The target was a metal-binding protein from Thermoprotei: MQKWVQKMVRSARQYYKLCPYFDKKTLQCFLKLGGKCDRDGRFDTCHVFVEFLQSKYVEYKSKKRVLPMDFLDVTV

The starting binder was a nanobody: QLQLVESGGGLVQAGGSMRLSCAASGTEDVIIMGWHRQAPGKQRELVAKIIGVGTYYDDSVKGRFTISRDNTKNTVYLQMNSLKVEDTAVYYCAAVTYHYYRSLYWGQGTQVTVSS

Backbone model:
Amino acid sequence: MQKWVQKMVRSARQYYKLCPYFDKKTLQCFLKLGGKCDRDGRFDTCHVFVEFLQSKYVEYKSKKRVLPMDFLDVTV
Amino acid sequence: QLQLVESGGGLVQAGGSMRLSCAASGTEDVIIMGWHRQAPGKQRELVAKIIGVGTYYDDSVKGRFTISRDNTKNTVYLQMNSLKVEDTAVYYCAAVTYHYYRSLYWGQGTQVTVSS
């Protein structure tokens, strides 16, 4: 797992107990375009959440953008 | 507010190809787009999605389907090659937006029928 992705998972844990992309009312995941969350909103080992961060890492590097230091600065 | 307009469905022979389009119109920033499908008697399932440059495909369609997005038009395309009878379903475009809060929008659905 990419070091930056690990940093972003740890950063996100400082702000959120439940996955920020989880809708508690509908049990849906925004990262799955409304598919159901299969982890009850737990995101620290969620493959969907990690894959999203990995894709952002690739995007930032390919566009030669500075990697955010804090999860709140990760843009979709 | 966002509206999703799907096009491109229809009838095709097995082994054939079809391209679906979904145009998003409205004032909200579209951050994720993609497709679900629902075959008769089955649950709706995610087929493909695109977030920025990242793509995802269900294992059943990998290597056969390609999702792409034209950000200048907020339009997503699903190129479906080597179609199988098992791909027969209603295909629903979906989008996630952000404007103060995240919202999920659905298209009207388009039938794709693959005949043997």

All structures and binding effects here were computed, and only experiments could confirm them.

## Mutant 1

We began with Ile51Phe+Ala95Met+Ser103Asn+Leu104Ser, numbered sequentially along the nanobody. In the starting design, our first template, Ile51 rested on target Phe52 and Leu104 on target Leu33 and Gly34, while Ala95 and Ser103 grazed target Leu33 and Phe30, respectively.

After these replacements, the binder was predicted to bind far more loosely. No reliable complex emerged. Enlarging one hydrophobic contact while making another small and polar may have spoiled the fit.

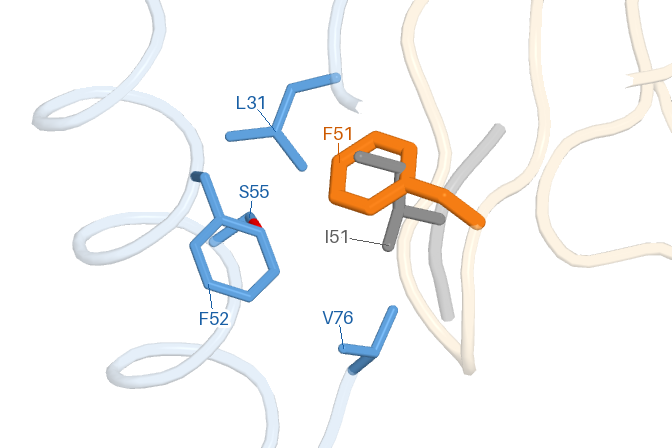
Ile51Phe, with the old side chain gray, the new one orange, and target Leu31, Phe52, Ser55 and Val76 blue. Only one of the repeated predictions is pictured each time, with dashes for its possible hydrogen bonds; the description keeps to bonds found in a majority of the models.

## Mutant 2

Next came Ile31Leu+Val53Ile+Gly54Ser. Binder Ile31 lay against target Val76 and Val53 against target Glu59, while Gly54 had no lasting partner.

When these were introduced, predicted binding improved, and this mutant became the template. Positions 31 and 53 kept their partners, Ser54 brushed target Ser55, and binder Ile32 gained target Val76. Fuller packing may have helped, though no single replacement could be credited.

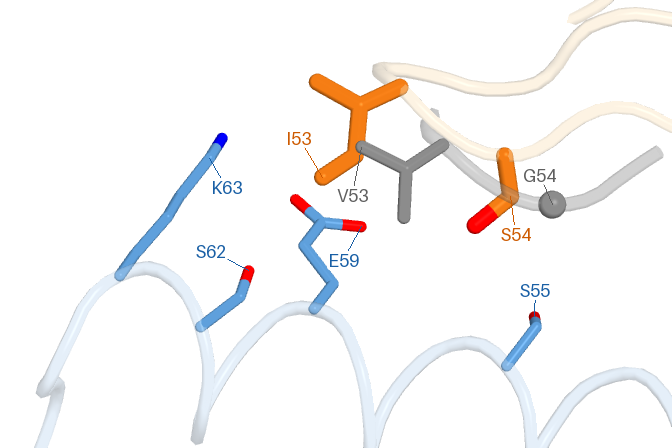
Val53Ile+Gly54Ser with target Ser55, Glu59, Ser62 and Lys63.

## Mutant 3

In Tyr56Trp+His99Asp+Arg102Pro+Ser103Arg, the best-connected old residue was Arg102, which hydrogen-bonded to the target's Pro20 backbone and leaned on its Tyr21 and Phe30. Ser103 skimmed that Phe30, while Tyr56 and His99 made no consistent contact.

Relative to the template, the mutant was expected to bind better, and it was carried forward. Pro102 kept only target Phe30. Binder Asp29, Leu31 and Ile51 gained target Val76, Phe52 and Ser55, respectively, while some other packing on target Val76 and Leu33 lapsed. Proline may have stiffened CDR3 enough to offset the lost hydrogen bond, but its effect was not isolated.

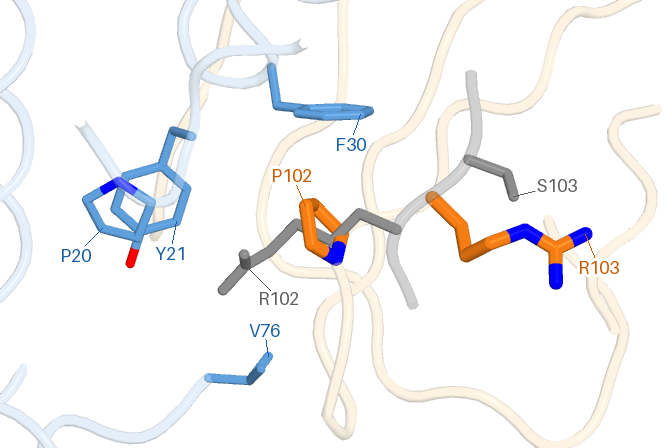
Arg102Pro+Ser103Arg with target Pro20, Tyr21, Phe30 and Val76.

## Mutant 4

Ser54Tyr+Val96Trp+Pro102Phe brought in aromatic rings. Ser54 had met target Ser55, Val96 target Phe30 and Leu33, and Pro102 the same Phe30.

The modelled interaction suffered badly, leaving no trustworthy pose. The rings were probably too bulky for sites that compact residues had filled.

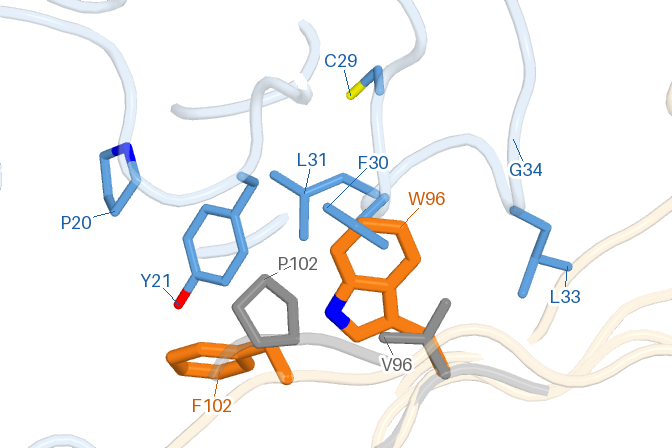
Val96Trp+Pro102Phe laid onto the template's pose, with target Tyr21, Phe30 and Leu33.

## Mutant 5

Then came Asp29Glu+Lys49Phe+Ala94Leu+Leu104Met. Asp29 touched target Val76, and Lys49 hydrogen-bonded to the target's Leu31 backbone. Ala94 and Leu104 met target Leu33, with Leu104 also reaching target Phe30.

This mutant was expected to bind far less tightly than the template, and its placement was uncertain. Phenylalanine cannot supply lysine's hydrogen bond, and Leu94 may have crowded target Leu33.

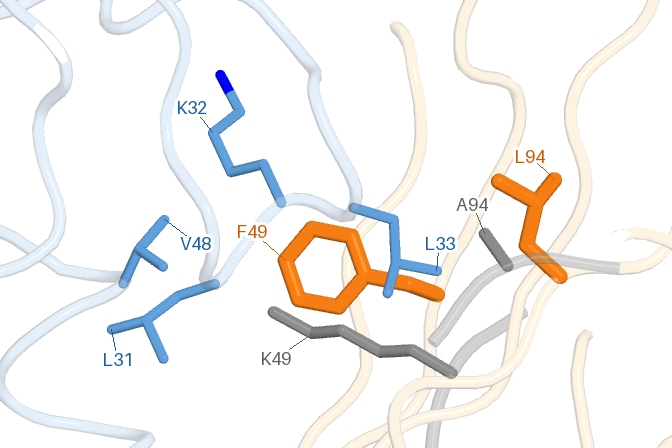
Lys49Phe+Ala94Leu with target Leu31, Lys32, Leu33 and Val48.

## Mutant 6

Met33Asp+Ser54Gly+Arg103Lys+Leu104Arg again changed the residues resting on target Ser55, Phe30 and Leu33. Binder Met33 and Arg103 had only marginal contacts.

After these replacements, computed binding was far weaker, with no dependable complex. Charge at position 104 probably suited the hydrophobic patch poorly, and Asp33 may have disturbed the nanobody's own fold.

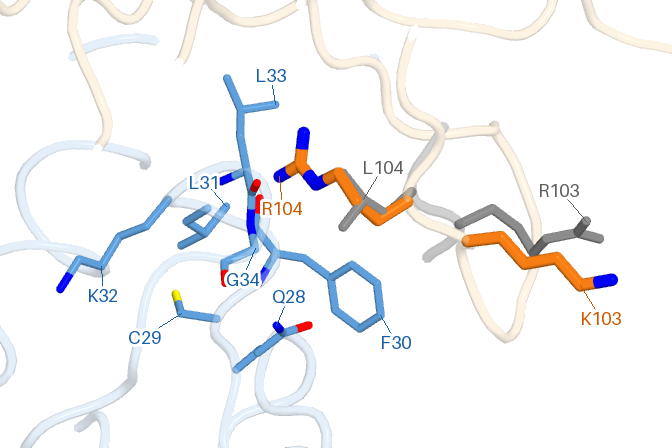
Arg103Lys+Leu104Arg laid onto the template's pose, with target Phe30, Leu33 and Gly34.

## Mutant 7

Asp29Ser+Leu104Phe shortened the residue beside target Val76 and enlarged the one on target Phe30 and Leu33.

When the pair entered the template, predicted binding declined sharply. Ser29 let go of target Val76, which binder Tyr98 picked up, and Phe104 added target Gly34. However, binder Leu46 lost target Lys32, and Ile51 and Ser54 lost target Ser55. The larger ring may have shifted the binder at the expense of packing elsewhere.

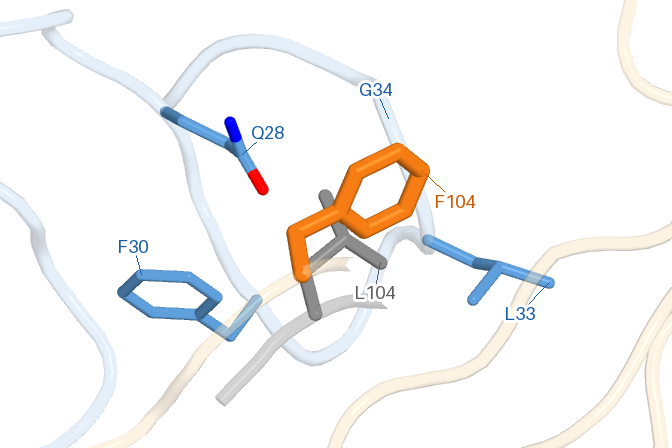
Leu104Phe with target Gln28, Phe30, Leu33 and Gly34.

## Mutant 8

Lys49Leu+Ser54Val+Val96Trp+Tyr98Ile changed, in order, the partners of the target's Leu31 backbone, its Ser55, its Phe30 and Leu33, and its Tyr21.

Relative to the template, the mutant was predicted to bind much worse, and it could not be placed with confidence. Losing the lysine's hydrogen bond and overfilling position 96 were both plausible causes.

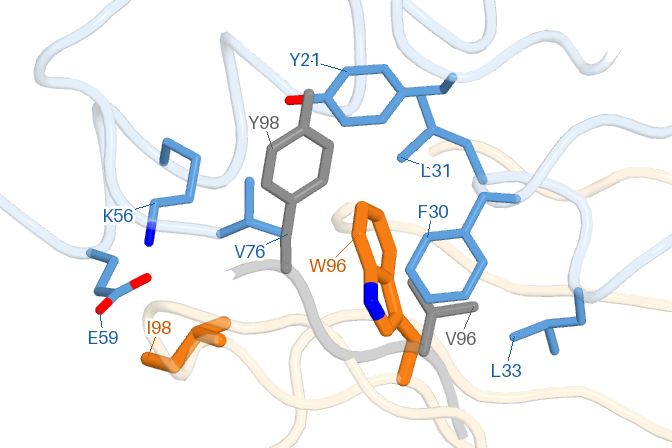
Val96Trp+Tyr98Ile with target Tyr21, Phe30, Leu31 and Leu33.

## Mutant 9

In Asp29Val+Gly34Met+Gly52Asn, the old aspartate lay against target Val76, while binder Gly34 and Gly52 just reached target Leu33 and Glu59, respectively.

The computed interaction suffered greatly, and no clear pose remained. Glycine fits tight spaces and unusual backbone turns, so the added side chains may have clashed or strained the loops.

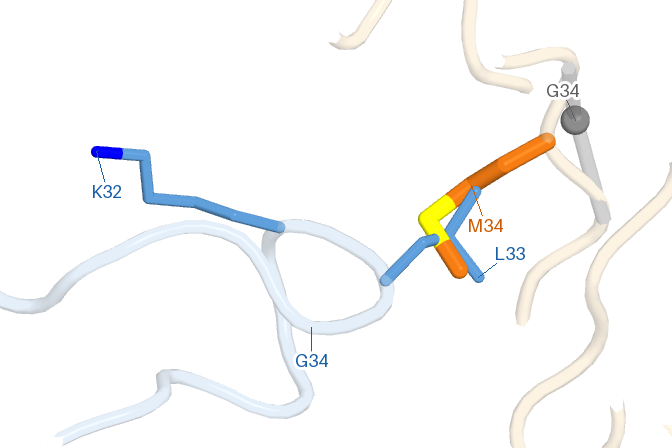
Binder Gly34Met laid onto the template's pose, with target Lys32, Leu33 and Gly34.

## Mutant 10

Val30Ile+Ile32Thr+Arg103Ser followed. Binder Ile32 sat against target Leu31 and Leu33, whereas Val30 and Arg103 merely grazed target Val76 and Phe30, respectively.

The mutant was expected to bind much less tightly than the template, with no reliable arrangement. A smaller, polar threonine may have covered the target's leucines poorly.

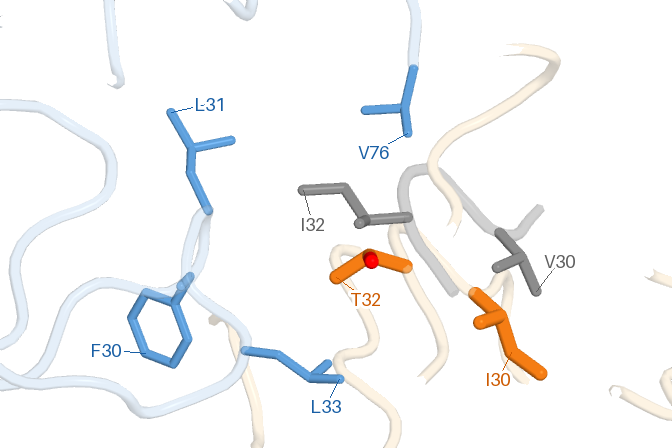
Val30Ile+Ile32Thr with target Phe30, Leu31, Leu33 and Val76.

## Mutant 11

Ser54Val+Arg103Leu put hydrophobic side chains where serine had met target Ser55 and arginine had skimmed target Phe30.

After this change, the binder was predicted to bind more loosely. Val54 reached target Ser55 and Val58, Leu103 stayed marginal, and binder Asp29 lost target Val76. These contacts did not clearly explain the decline.

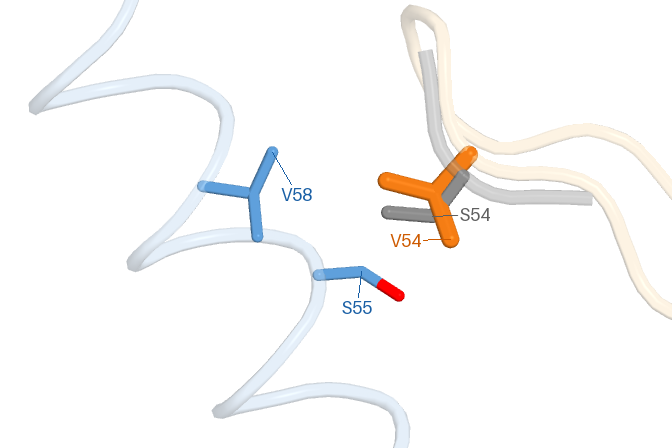
Ser54Val with target Ser55 and Val58.

## Mutant 12

Asp29Pro+Ile51Val altered the residue touching target Val76 and the one lying across target Phe52 and Ser55.

When both were introduced, modelled binding improved, giving us a new template. Val51 kept the same partners, while Pro29 had no stable target contact. Valine evidently sufficed, and proline may have steadied CDR1, though the contacts alone did not account for the gain.

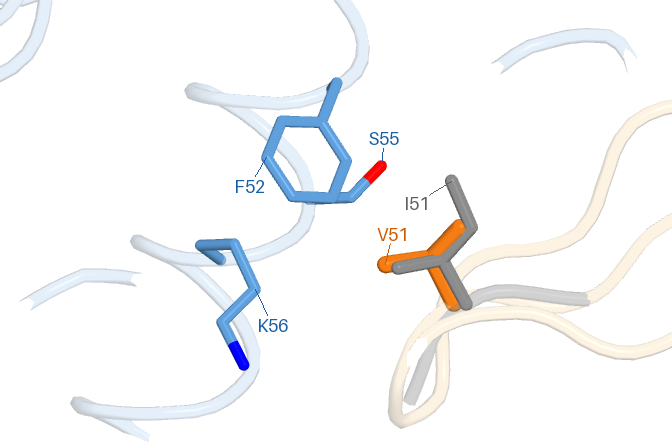
Ile51Val with target Phe52, Ser55 and Lys56.

## Mutant 13

Next was Val51Phe+Tyr98Lys+Leu104Met. Val51 met target Phe52 and Ser55, Tyr98 target Tyr21 and Thr75, and Leu104 target Phe30 and Leu33.

Relative to the template, predicted binding was far worse. Phe51 held its partners, but Lys98 moved to target Val76, Met104 traded target Phe30 for Gly34, and binder Ser54 lost target Ser55. Poorer coverage of the target's aromatic rings was a likely contributor.

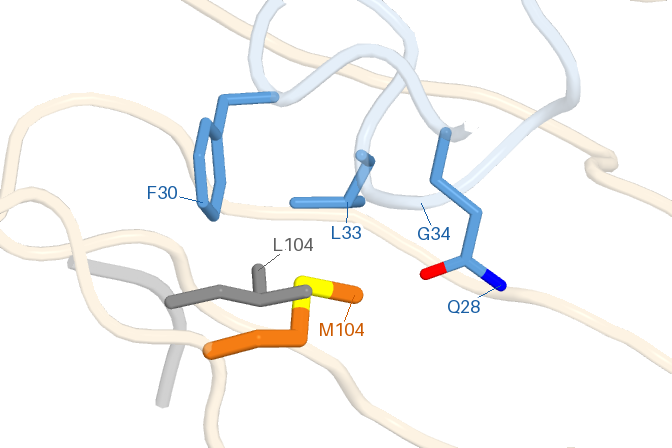
Leu104Met with target Gln28, Phe30, Leu33 and Gly34.

## Mutant 14

Before Leu31Glu+Gly52Ser+Ser54Gly, binder Leu31 rested on target Phe52, Gly52 brushed target Glu59, and Ser54 met target Ser55.

The modelled interaction suffered heavily, even though Ser52 gained a hydrogen bond to target Glu59. Glu31 left target Phe52 for Val76, and Gly54 scarcely reached target Ser55. The new polar bond apparently could not repay the lost packing.

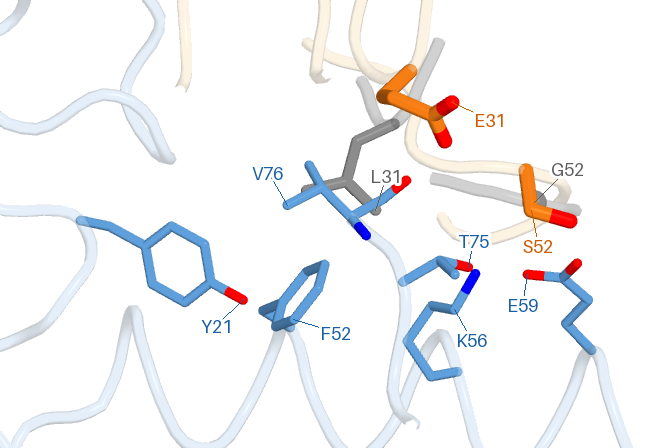
Leu31Glu+Gly52Ser with target Phe52, Glu59 and Val76.

## Mutant 15

Leu31Ile+Ile53Val+Trp56Tyr restored starting residues. Binder Leu31 touched target Phe52, Ile53 now lay on target Val58, and Trp56 grazed target Glu51.

This mutant was expected to bind less tightly than the template. Ile31 kept target Phe52, and Val53 only skimmed target Val58 and Ser62. Yet Tyr56 hydrogen-bonded to the target's Ser55 and Glu51 backbone, and binder Ile32 and His36 also gained contacts. Looser packing at position 53 may have mattered, but the contacts gave no clear explanation.

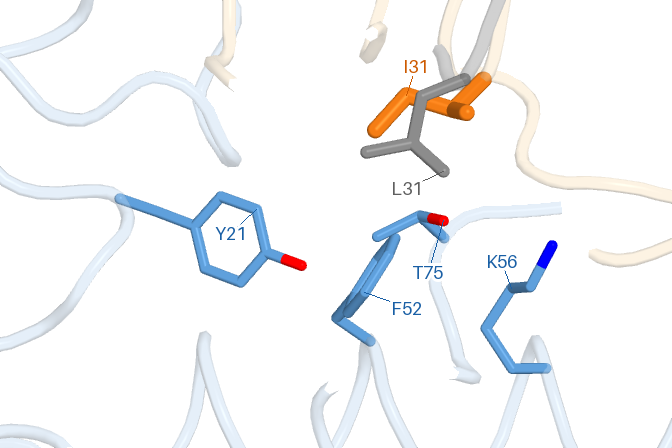
Leu31Ile with target Tyr21, Phe52, Lys56 and Thr75.

## Mutant 16

Lys49Arg+Ser54Gln+Ala95Phe+Tyr98Gln changed the partners of the target's Leu31 backbone, Ser55, Tyr21 and Thr75, along with an alanine just within reach of target Leu33.

After these replacements, the binder was computed to bind far more loosely. Both glutamines kept their partners, Gln98 added a hydrogen bond to target Tyr21, and Phe95 stayed peripheral. Arg49 lay on target Leu33 without the backbone hydrogen bond, while binder Leu46 and Ala94 lost target Lys32 and Leu33, respectively. The grip on this target loop had probably slipped.

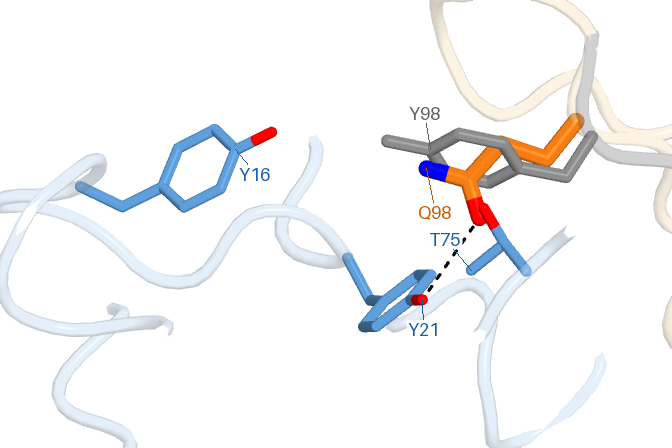
Tyr98Gln with target Tyr16, Tyr21 and Thr75.

## Mutant 17

In Ile32Leu+Ser54His+Val96Lys+Leu104Thr, the old Ile32, Val96 and Leu104 surrounded target Leu33 and reached its neighbours Leu31 or Phe30. Ser54 met target Ser55.

When these entered the template, predicted binding declined steeply, without a credible pose. Charged and polar side chains were probably poor partners for that hydrophobic patch.

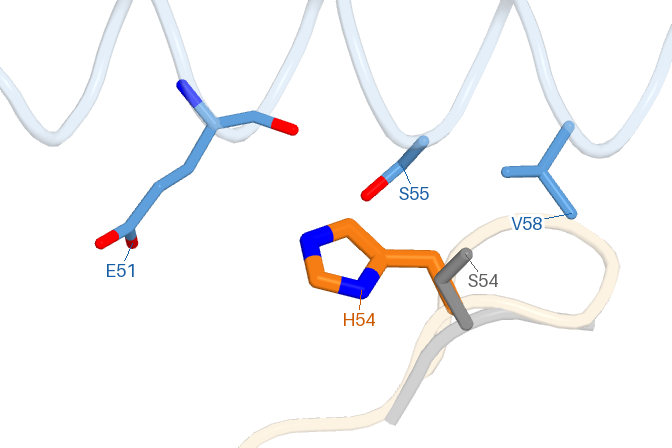
Ser54His laid onto the template's pose, with target Glu51, Ser55 and Val58.

## What the predictions favored

The best design was mutant 12, predicted to bind far better than the start. It carried Asp29Pro+Ile31Leu+Ile51Val+Val53Ile+Gly54Ser+Tyr56Trp+His99Asp+Arg102Pro+Ser103Arg.

Its sequence was: QLQLVESGGGLVQAGGSMRLSCAASGTEPVLIMGWHRQAPGKQRELVAKIVGISTWYDDSVKGRFTISRDNTKNTVYLQMNSLKVEDTAVYYCAAVTYDYYPRLYWGQGTQVTVSS

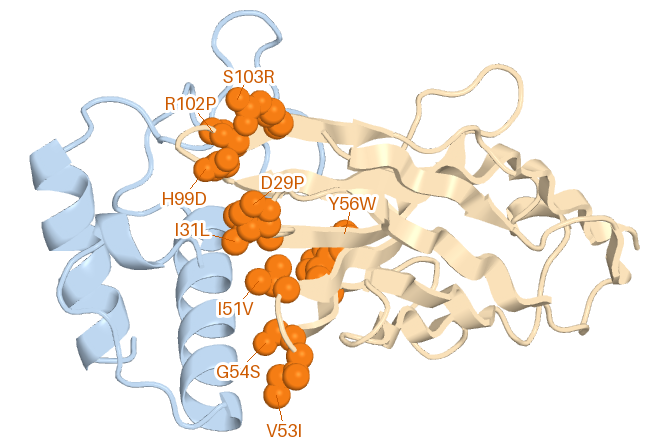
The final complex, with the target pale blue, the binder pale orange and side chains that differ from the start as orange spheres.

Because replacements always came in groups, the lessons for single positions remained inferences. Above all, the predictions favored a snug hydrophobic cradle for target Leu33, formed by binder Ile32, Leu46, Ala94, Val96 and Leu104, with Val96, Pro102 and Leu104 covering target Phe30. Binder His36 and Lys49 secured that loop through hydrogen bonds to the backbone of target Leu33 and Leu31, respectively.

Along the target's helix, they favored aliphatic residues, with binder Leu31 and Val51 on target Phe52 and Ile53 on target Val58, and a small polar Ser54 beside target Ser55. Binder Tyr98 offered an aromatic face to target Tyr21 and Thr75, and prolines at binder positions 29 and 102 accompanied predicted gains.

The predictions argued against large rings at binder positions 51, 96 and 104, charge at 31, 96 and 104, and even conservative replacement of Ile32, Lys49 or Leu104. New hydrogen bonds at the rim did not appear to make up for lost packing.